Designing a minibinder against a Bacteroidota nicotinate-nucleotide adenylyltransferase

The target is a nicotinate-nucleotide adenylyltransferase from Bacteroidota, possibly just one domain of it.

Target sequence: MKNVMLGLCLLGLTSLAFAQTTPQNGNDSDVEEVQLTGVTISPLNLSYLNKVQDPHTPEEVVQLENTAARYDIKRSDVFDGSFEAYEVIFEQTDGGIVATYDREGKITSSLERFKNVALPVHIREMVYLKHPGWTITKDAYIVSYYEDLEEVQKIYKLQLKKGKQKKTLKCDSEGNML

The starting design is a minibinder of 78 residues: DEEEKKRAKKVKEFVKELKKEYPDAKISVYREGDGVAIEVTRPEDPDTLRIILRMIDKNGNPYPVPPEEFLEEILKSQ

Computed backbone of the complex, before any changes:
Amino acid sequence: MKNVMLGLCLLGLTSLAFAQTTPQNGNDSDVEEVQLTGVTISPLNLSYLNKVQDPHTPEEVVQLENTAARYDIKRSDVFDGSFEAYEVIFEQTDGGIVATYDREGKITSSLERFKNVALPVHIREMVYLKHPGWTITKDAYIVSYYEDLEEVQKIYKLQLKKGKQKKTLKCDSEGNML
Amino acid sequence: DEEEKKRAKKVKEFVKELKKEYPDAKISVYREGDGVAIEVTRPEDPDTLRIILRMIDKNGNPYPVPPEEFLEEILKSQ
Repeated sequence: MKNVMLGLCLLGLTSLAFAQTTPQNGNDSDVEEVQLTGVTISPLNLSYLNKVQDPHTPEEVVQLENTAARYDIKRSDVFDGSFEAYEVIFEQTDGGIVATYDREGKITSSLERFKNVALPVHIREMVYLKHPGWTITKDAYIVSYYEDLEEVQKIYKLQLKKGKQKKTLKCDSEGNML
Repeated sequence: DEEEKKRAKKVKEFVKELKKEYPDAKISVYREGDGVAIEVTRPEDPDTLRIILRMIDKNGNPYPVPPEEFLEEILKSQ
């Protein structure tokens, strides 16, 4: 488990490339411009991205995580150090991130919640195989990050329906039932 | 006061970075609870990104939100 998390963090840099499931899945096909424009990742927050992102992270989650990781808050020299942290809440219709930044703009913790994400294929396949006849009707994706912990908690909550019957499942990002 | 101006300057810097990220967006800045709310509405996307910024002191408490007139100046200078 812990080695998998560390490996995902290291692969996170390479996983940004893997998260593009086609040769730059960009229908733009002009690879050299689309991949680099509009997104600047602070070196301070590569460790955050390496832990929260993996090859299966849904695209809309990736986009908001990248927004949170940008280094865009400058420390003011005229303020006598009374700022210890910044709490920033990023909200969208179907998701949000609450992130705490230190004085240099490094993310020290975050909590993410997204509804109705595009579920990774291996999770949908697991449900199909282990719960035949059940259909996924709702999902939620939850991520808890703390910079001083080796592991990042990533949970999918799934609501299944079969006729009038409903049940809820939880699994990790690898598809293991919890 | 001077600390309120510093906090407003931090909000301005954050809005400036958001404008780089979303150059065609309409941005609104206003007070909300213990924070400053920043709404980013892109013309092609009905989903509004809402960001609430709170500056935290050494005791874990949010600093007071800058006065409305300082927040209004942020948008005028952008």

The site on the target comprises a strand from E84 to Q92, helical residues L64, T67 and R70, and loop residues including Y71 to I73, V78 to F83, and T93. The binder lays its strand 3 alongside the target strand and sets its helix 1 against the loops and helix.

All structures and binding effects described here come from prediction, not from measurement. Each step mutates the incumbent, the best binder so far, and is compared with it.

1. What happens with F14T+L49S, in helix 1 and strand 3? Prediction: binding is far weaker, and the starting design stays. Binder F14 originally rests on target I73, and L49 on target Q92; the variant has no reliable pose. Both replacements are smaller and more polar, so lost hydrophobic surface is a plausible cause, though neither can be blamed alone.

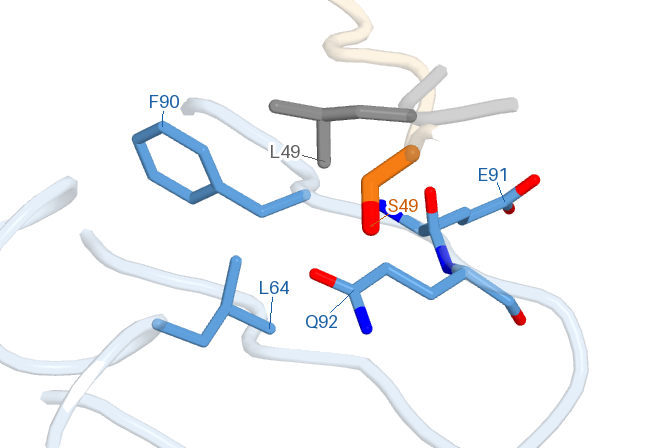
L49S, overlaid on the earlier pose, is shown near target L64, F90, E91 and Q92, with the old side chain gray, the new one orange and target residues blue. Only one of the repeated predictions is pictured each time, with dashes for its possible hydrogen bonds; a bond that most other predictions lack is treated as absent in the text.

2. How does E17K+D57K fare, reversing charges in helix 1 and the loop after strand 3? Prediction: it underperforms badly in silico and is dropped. In the incumbent, E17 only grazes target D72, and D57 grazes target S82 and E84. Lysines might seem suited to these acidic neighbors, yet the model finds no convincing complex. Such light contacts do not explain the loss.

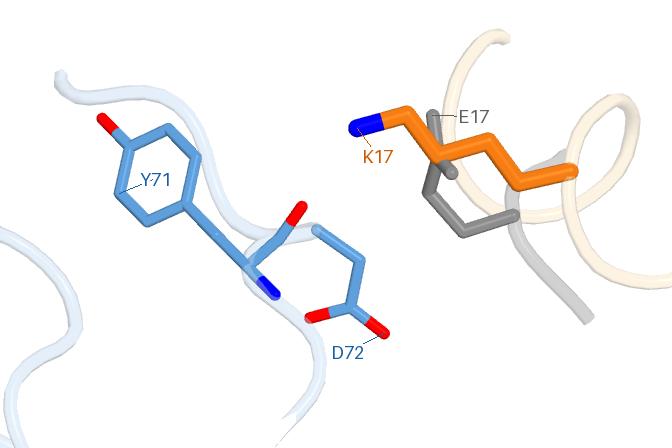
E17K, overlaid on the earlier pose, is shown with target Y71 and D72.

3. What follows from E3W+L49N, in helix 1 and strand 3? Prediction: affinity decreases sharply, and the incumbent holds. The pair removes an acid near the like-charged target D80 and the leucine against target Q92, leaving no dependable pose. A polar residue at binder position 49 has now featured in two large losses, although each time with another mutation.

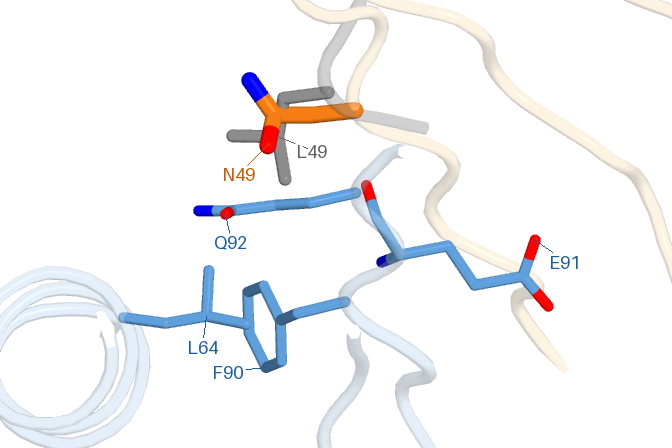
L49N is shown with target L64, F90, E91 and Q92.

4. What does E3Q do on its own? Prediction: binding is essentially unchanged, so the mutation is not kept. Glutamine removes the like-charge pairing with target D80 but finds no lasting contact, and binder D47 stops packing against target T93. Any repulsion at position 3 appears to cost little.

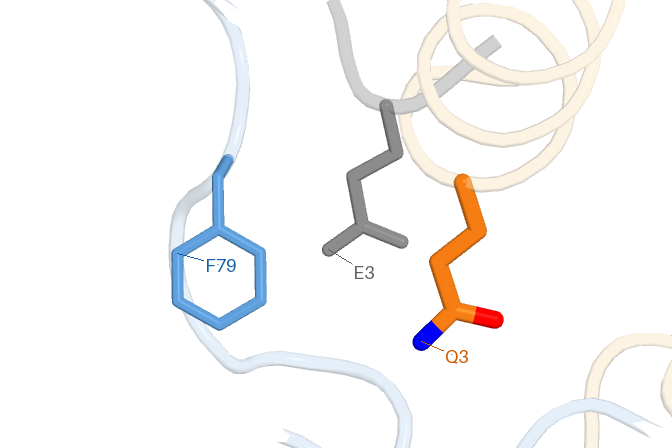
E3Q is shown with target F79.

5. How does K10M+D47L compare, in helix 1 and the loop before strand 3? Prediction: affinity stays about level, and the incumbent remains. Binder K10 hydrogen-bonds to the backbone of target K74 and leans on K74, R75 and F83; methionine instead meets target V78, F83 and Y86. Binder L47 still touches target T93 but loses the aspartate's hydrogen bonds to it. A gain and a loss may cancel, or both mutations may be neutral.

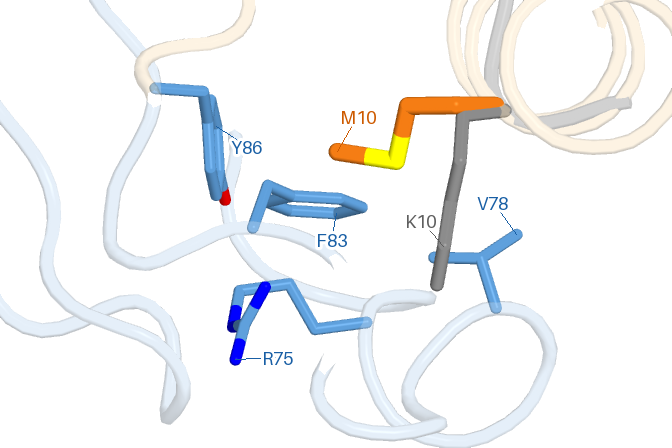
K10M, with the old binder overlaid on the new pose, is shown with target R75, V78, F83 and Y86.

6. What comes of E17Q, in helix 1? Prediction: it outperforms the starting design in silico and becomes the incumbent. Where glutamate hardly reaches target D72, glutamine hydrogen-bonds to its backbone and packs against target Y71. Binder K9 also picks up target V78. A neutral amide can donate a hydrogen bond without bringing negative charge near an aspartate, which probably explains the gain.

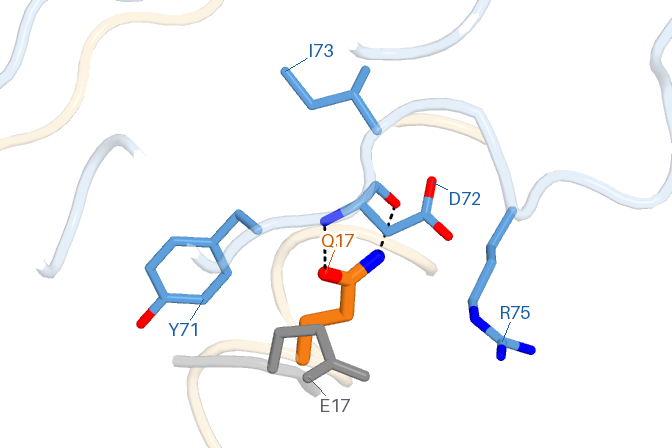
E17Q is shown with target Y71, D72, I73 and R75.

7. What is the effect of R50Q, in strand 3? Prediction: binding is weaker, and R50 stays. Both residues pair with target E91 through the backbone, but only arginine also lies against it and forms a salt bridge. The long, positive side chain apparently adds something that strand pairing alone cannot supply.

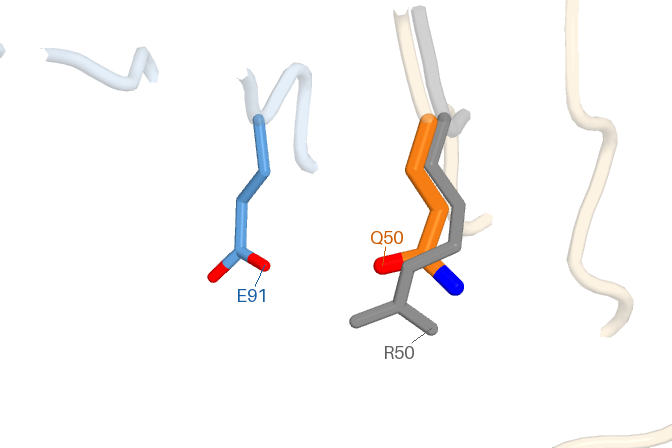
R50Q is shown with target E91.

8. Further along strand 3, what about M55N? Prediction: the variant is much less likely to bind, by the model, and is discarded. Binder M55 nestles against target F83 and Y86, whereas with asparagine no pose is trustworthy. A short polar amide is presumably a poor substitute for a flexible, nonpolar chain beside aromatic rings.

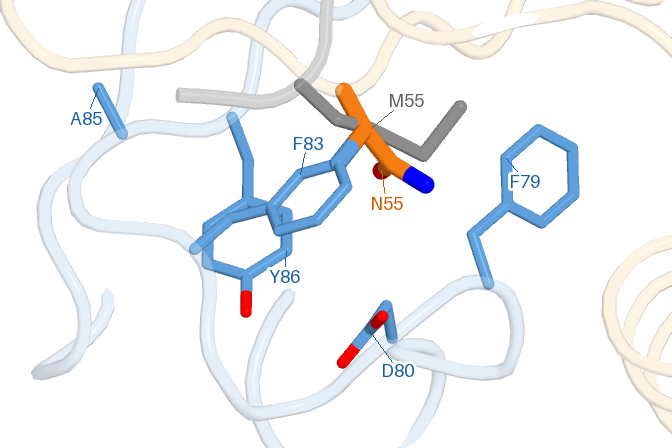
M55N is shown with target F79, D80, F83, A85 and Y86.

9. Where does K10F lead? Prediction: affinity increases, making this the incumbent. By now binder K10 hydrogen-bonds to the backbone of target I73 and touches S76, F83 and Y86. Phenylalanine gives up that bond and sits among target I73, F79, F83 and Y86, while binder F14 trades target I73 for V88. The ring seems to fill this hydrophobic cluster better than lysine, and perhaps better than the methionine of step 5.

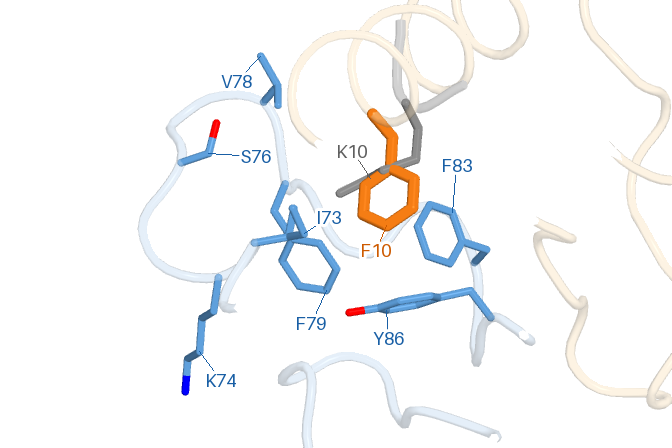
K10F is shown with target I73, F79, F83, Y86 and their neighbors.

10. What does K9E+R42K bring, in helix 1 and a loop? Prediction: binding is about the same, and the pair is set aside. Binder K9 had packed against target V78, and R42 had skimmed target L10 and Q92; neither replacement holds a contact. Binder F14 regains target I73. The lost contacts look dispensable.

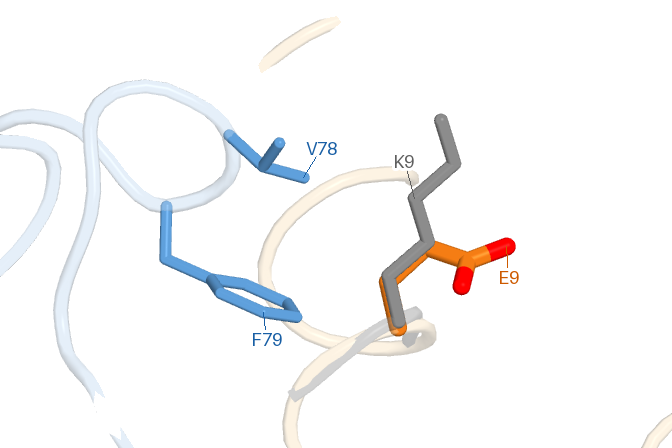
K9E is shown with target V78 and F79.

11. And K9E+Y22F, with the second mutation in the loop after helix 1? Prediction: binding is stronger, and both mutations are carried forward. Binder position 9 again lets go of target V78, while position 22 only brushes target T67 with either ring. Elsewhere, binder R7 gains a hydrogen bond to the target S82 backbone as Y63 loses one, E21 bonds to target T67, and L49 packs against target F90. Comparison with step 10 points toward Y22F, but that mutation is never tested alone.

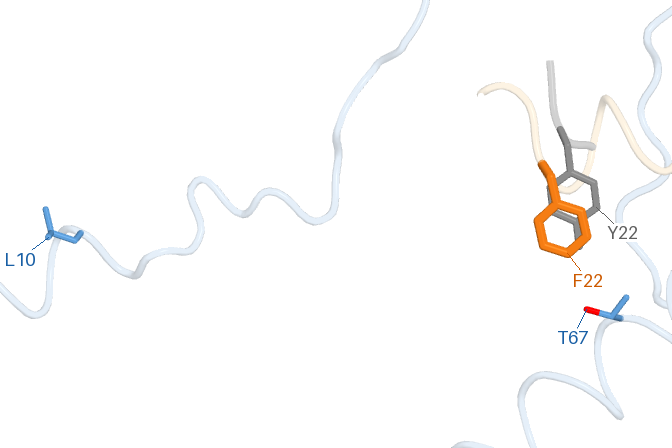
Y22F is shown with target L10 and T67.

12. What happens with D57Y, just past strand 3? Prediction: it underperforms by a wide margin in silico, so D57 stays. Aspartate and tyrosine both sit at the fringe of target E84, with tyrosine also skimming S82. The new hydrogen bonds from binder R7 and E21 disappear. Local contacts explain little; since step 2 also replaces this aspartate, it may help shape the binder's own loop.

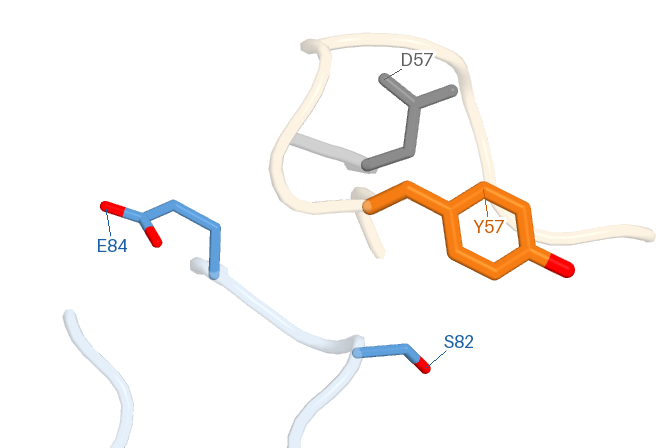
D57Y is shown with target S82 and E84.

13. How does E9T fare in helix 1? Prediction: affinity decreases, and the incumbent keeps E9. Glutamate has no persistent target contact, threonine only just reaches target V78, and binder L49 loses target F90. The cause may lie within the binder, as β-branched threonine generally suits a helix less well than glutamate or lysine.

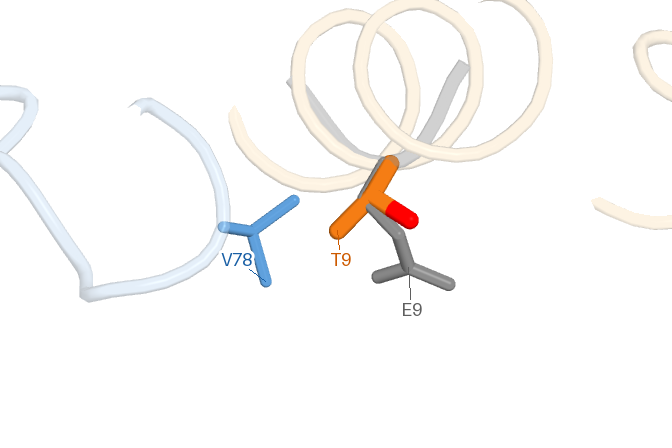
E9T, with the old binder overlaid on the new pose, is shown with target V78.

14. What about K12R+E21Q, both in helix 1? Prediction: the variant is more likely to bind, by the model, and takes over as incumbent. Binder position 12 stays clear of the target. Q21 packs against target T67 and R70, giving up the glutamate's hydrogen bond to T67 and salt bridge to R70, while binder E3 gains target S82. That salt bridge appears inessential, but the contacts do not explain the gain or divide the credit.

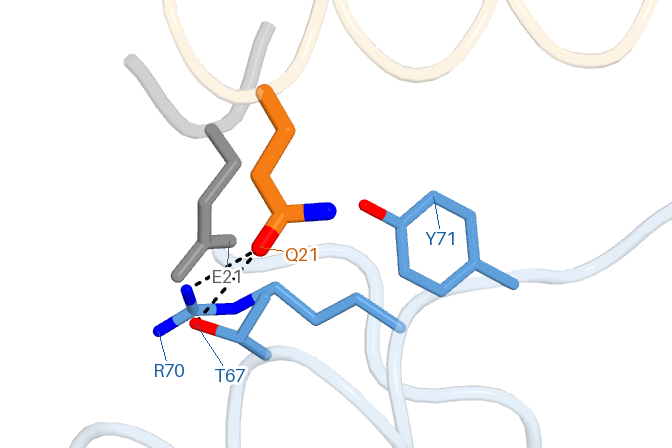
E21Q is shown with target T67, R70 and Y71.

15. What if F10K restores the original lysine? Prediction: binding is much weaker, and F10 is retained. Lysine keeps target F79 and F83 but loses I73 and Y86. The binder shifts, and its E3 and R7 part from target S82. Together with step 9, this suggests that the ring anchors helix 1.

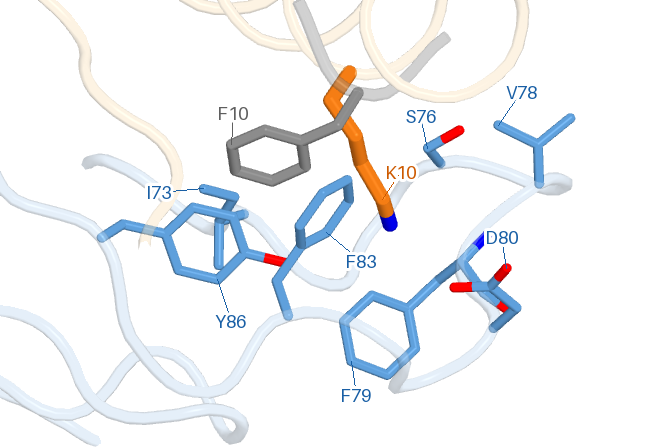
F10K is shown with target I73, F79, F83, Y86 and their neighbors.

16. How does E39D+R54F compare, in strands 2 and 3? Prediction: it outperforms the incumbent in silico and replaces it. Binder position 39 makes no lasting target contact before or after. F54 preserves the backbone pairing with target E87 but exchanges the arginine's salt bridge for packing against target I89. Covering that nonpolar side chain could be the benefit, although E39D may contribute.

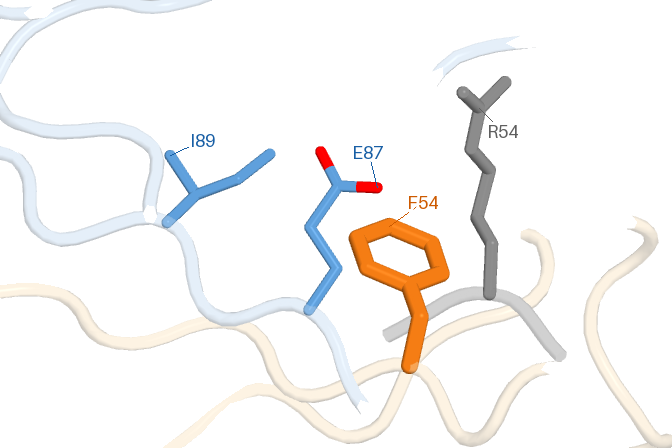
R54F is shown with target E87 and I89.

17. What results from F22H+I52L, in a loop and strand 3? Prediction: affinity decreases, and neither mutation is kept. Binder F22 now rests on target T67, a contact that histidine loses. L52 retains the backbone pairing with target I89 and adds packing there, yet the pose moves: binder F14 and Q17 lose contacts with target Y71, and R50 loses its salt bridge. Either the more polar ring or leucine's lower strand preference could be responsible.

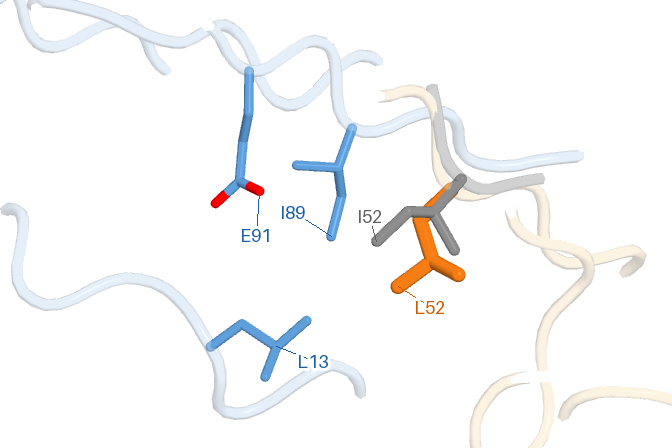
I52L is shown with target L13, I89 and E91.

18. What does Y63I do, in the loop beyond strand 3? Prediction: the variant is far less likely to bind, by the model, and Y63 stays. Both side chains touch target F83, but with isoleucine the binder shifts, losing hydrogen bonds from its R7 to target S82 and its F14 backbone to target Y71. The broad ring may brace the pose in a way that a compact aliphatic group cannot.

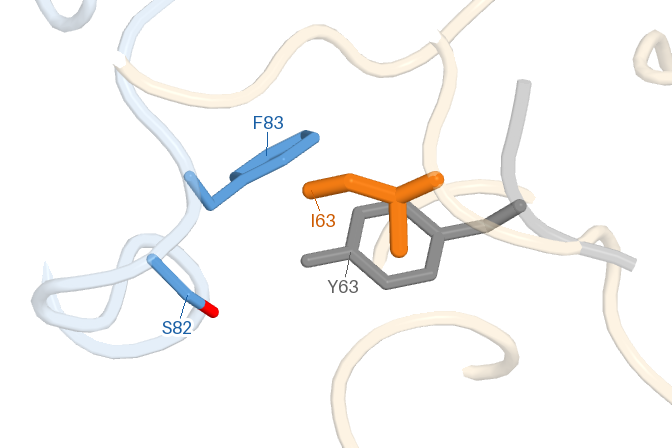
Y63I is shown with target S82 and F83.

The best design overall is the incumbent from step 16, carrying K9E+K10F+K12R+E17Q+E21Q+Y22F+E39D+R54F. Its predicted binding is far stronger than the starting design's, and its interface is modelled with confidence.

Final sequence: DEEEKKRAEFVREFVKQLKKQFPDAKISVYREGDGVAIDVTRPEDPDTLRIILFMIDKNGNPYPVPPEEFLEEILKSQ

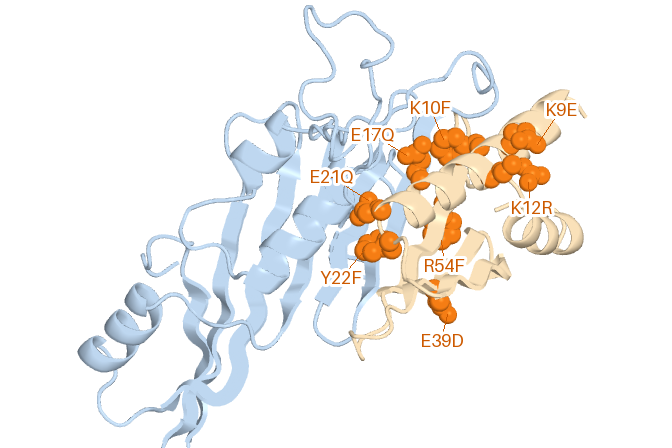
The final complex is shown with the target pale blue, the binder pale orange and side chains that differ from the start as orange spheres.

What does this target want from a binder? The predictions favor a strand whose positions 50, 52, 54 and 56 pair with the target backbone between E84 and E91, alongside nonpolar cover for the target's aromatic cluster. The clearest side-chain preferences are phenylalanine at binder position 10, among target I73, F79, F83 and Y86, and methionine at 55 and tyrosine at 63, both against target F83. They also favor a neutral amide at 17, beside target Y71 and D72, and arginine at 50, opposite target E91.

Support is less direct for binder F14, Q21, F22, L49, I52 and F54, which are tested only in paired mutations. The predictions argue against lysine at 10, short polar residues at 55 and probably 49, threonine at 9, isoleucine at 63, and replacing D57 despite its scant contact. Salt bridges need judging individually: removing the one at binder position 50 weakens predicted binding, while the best design does without those at 21 and 54.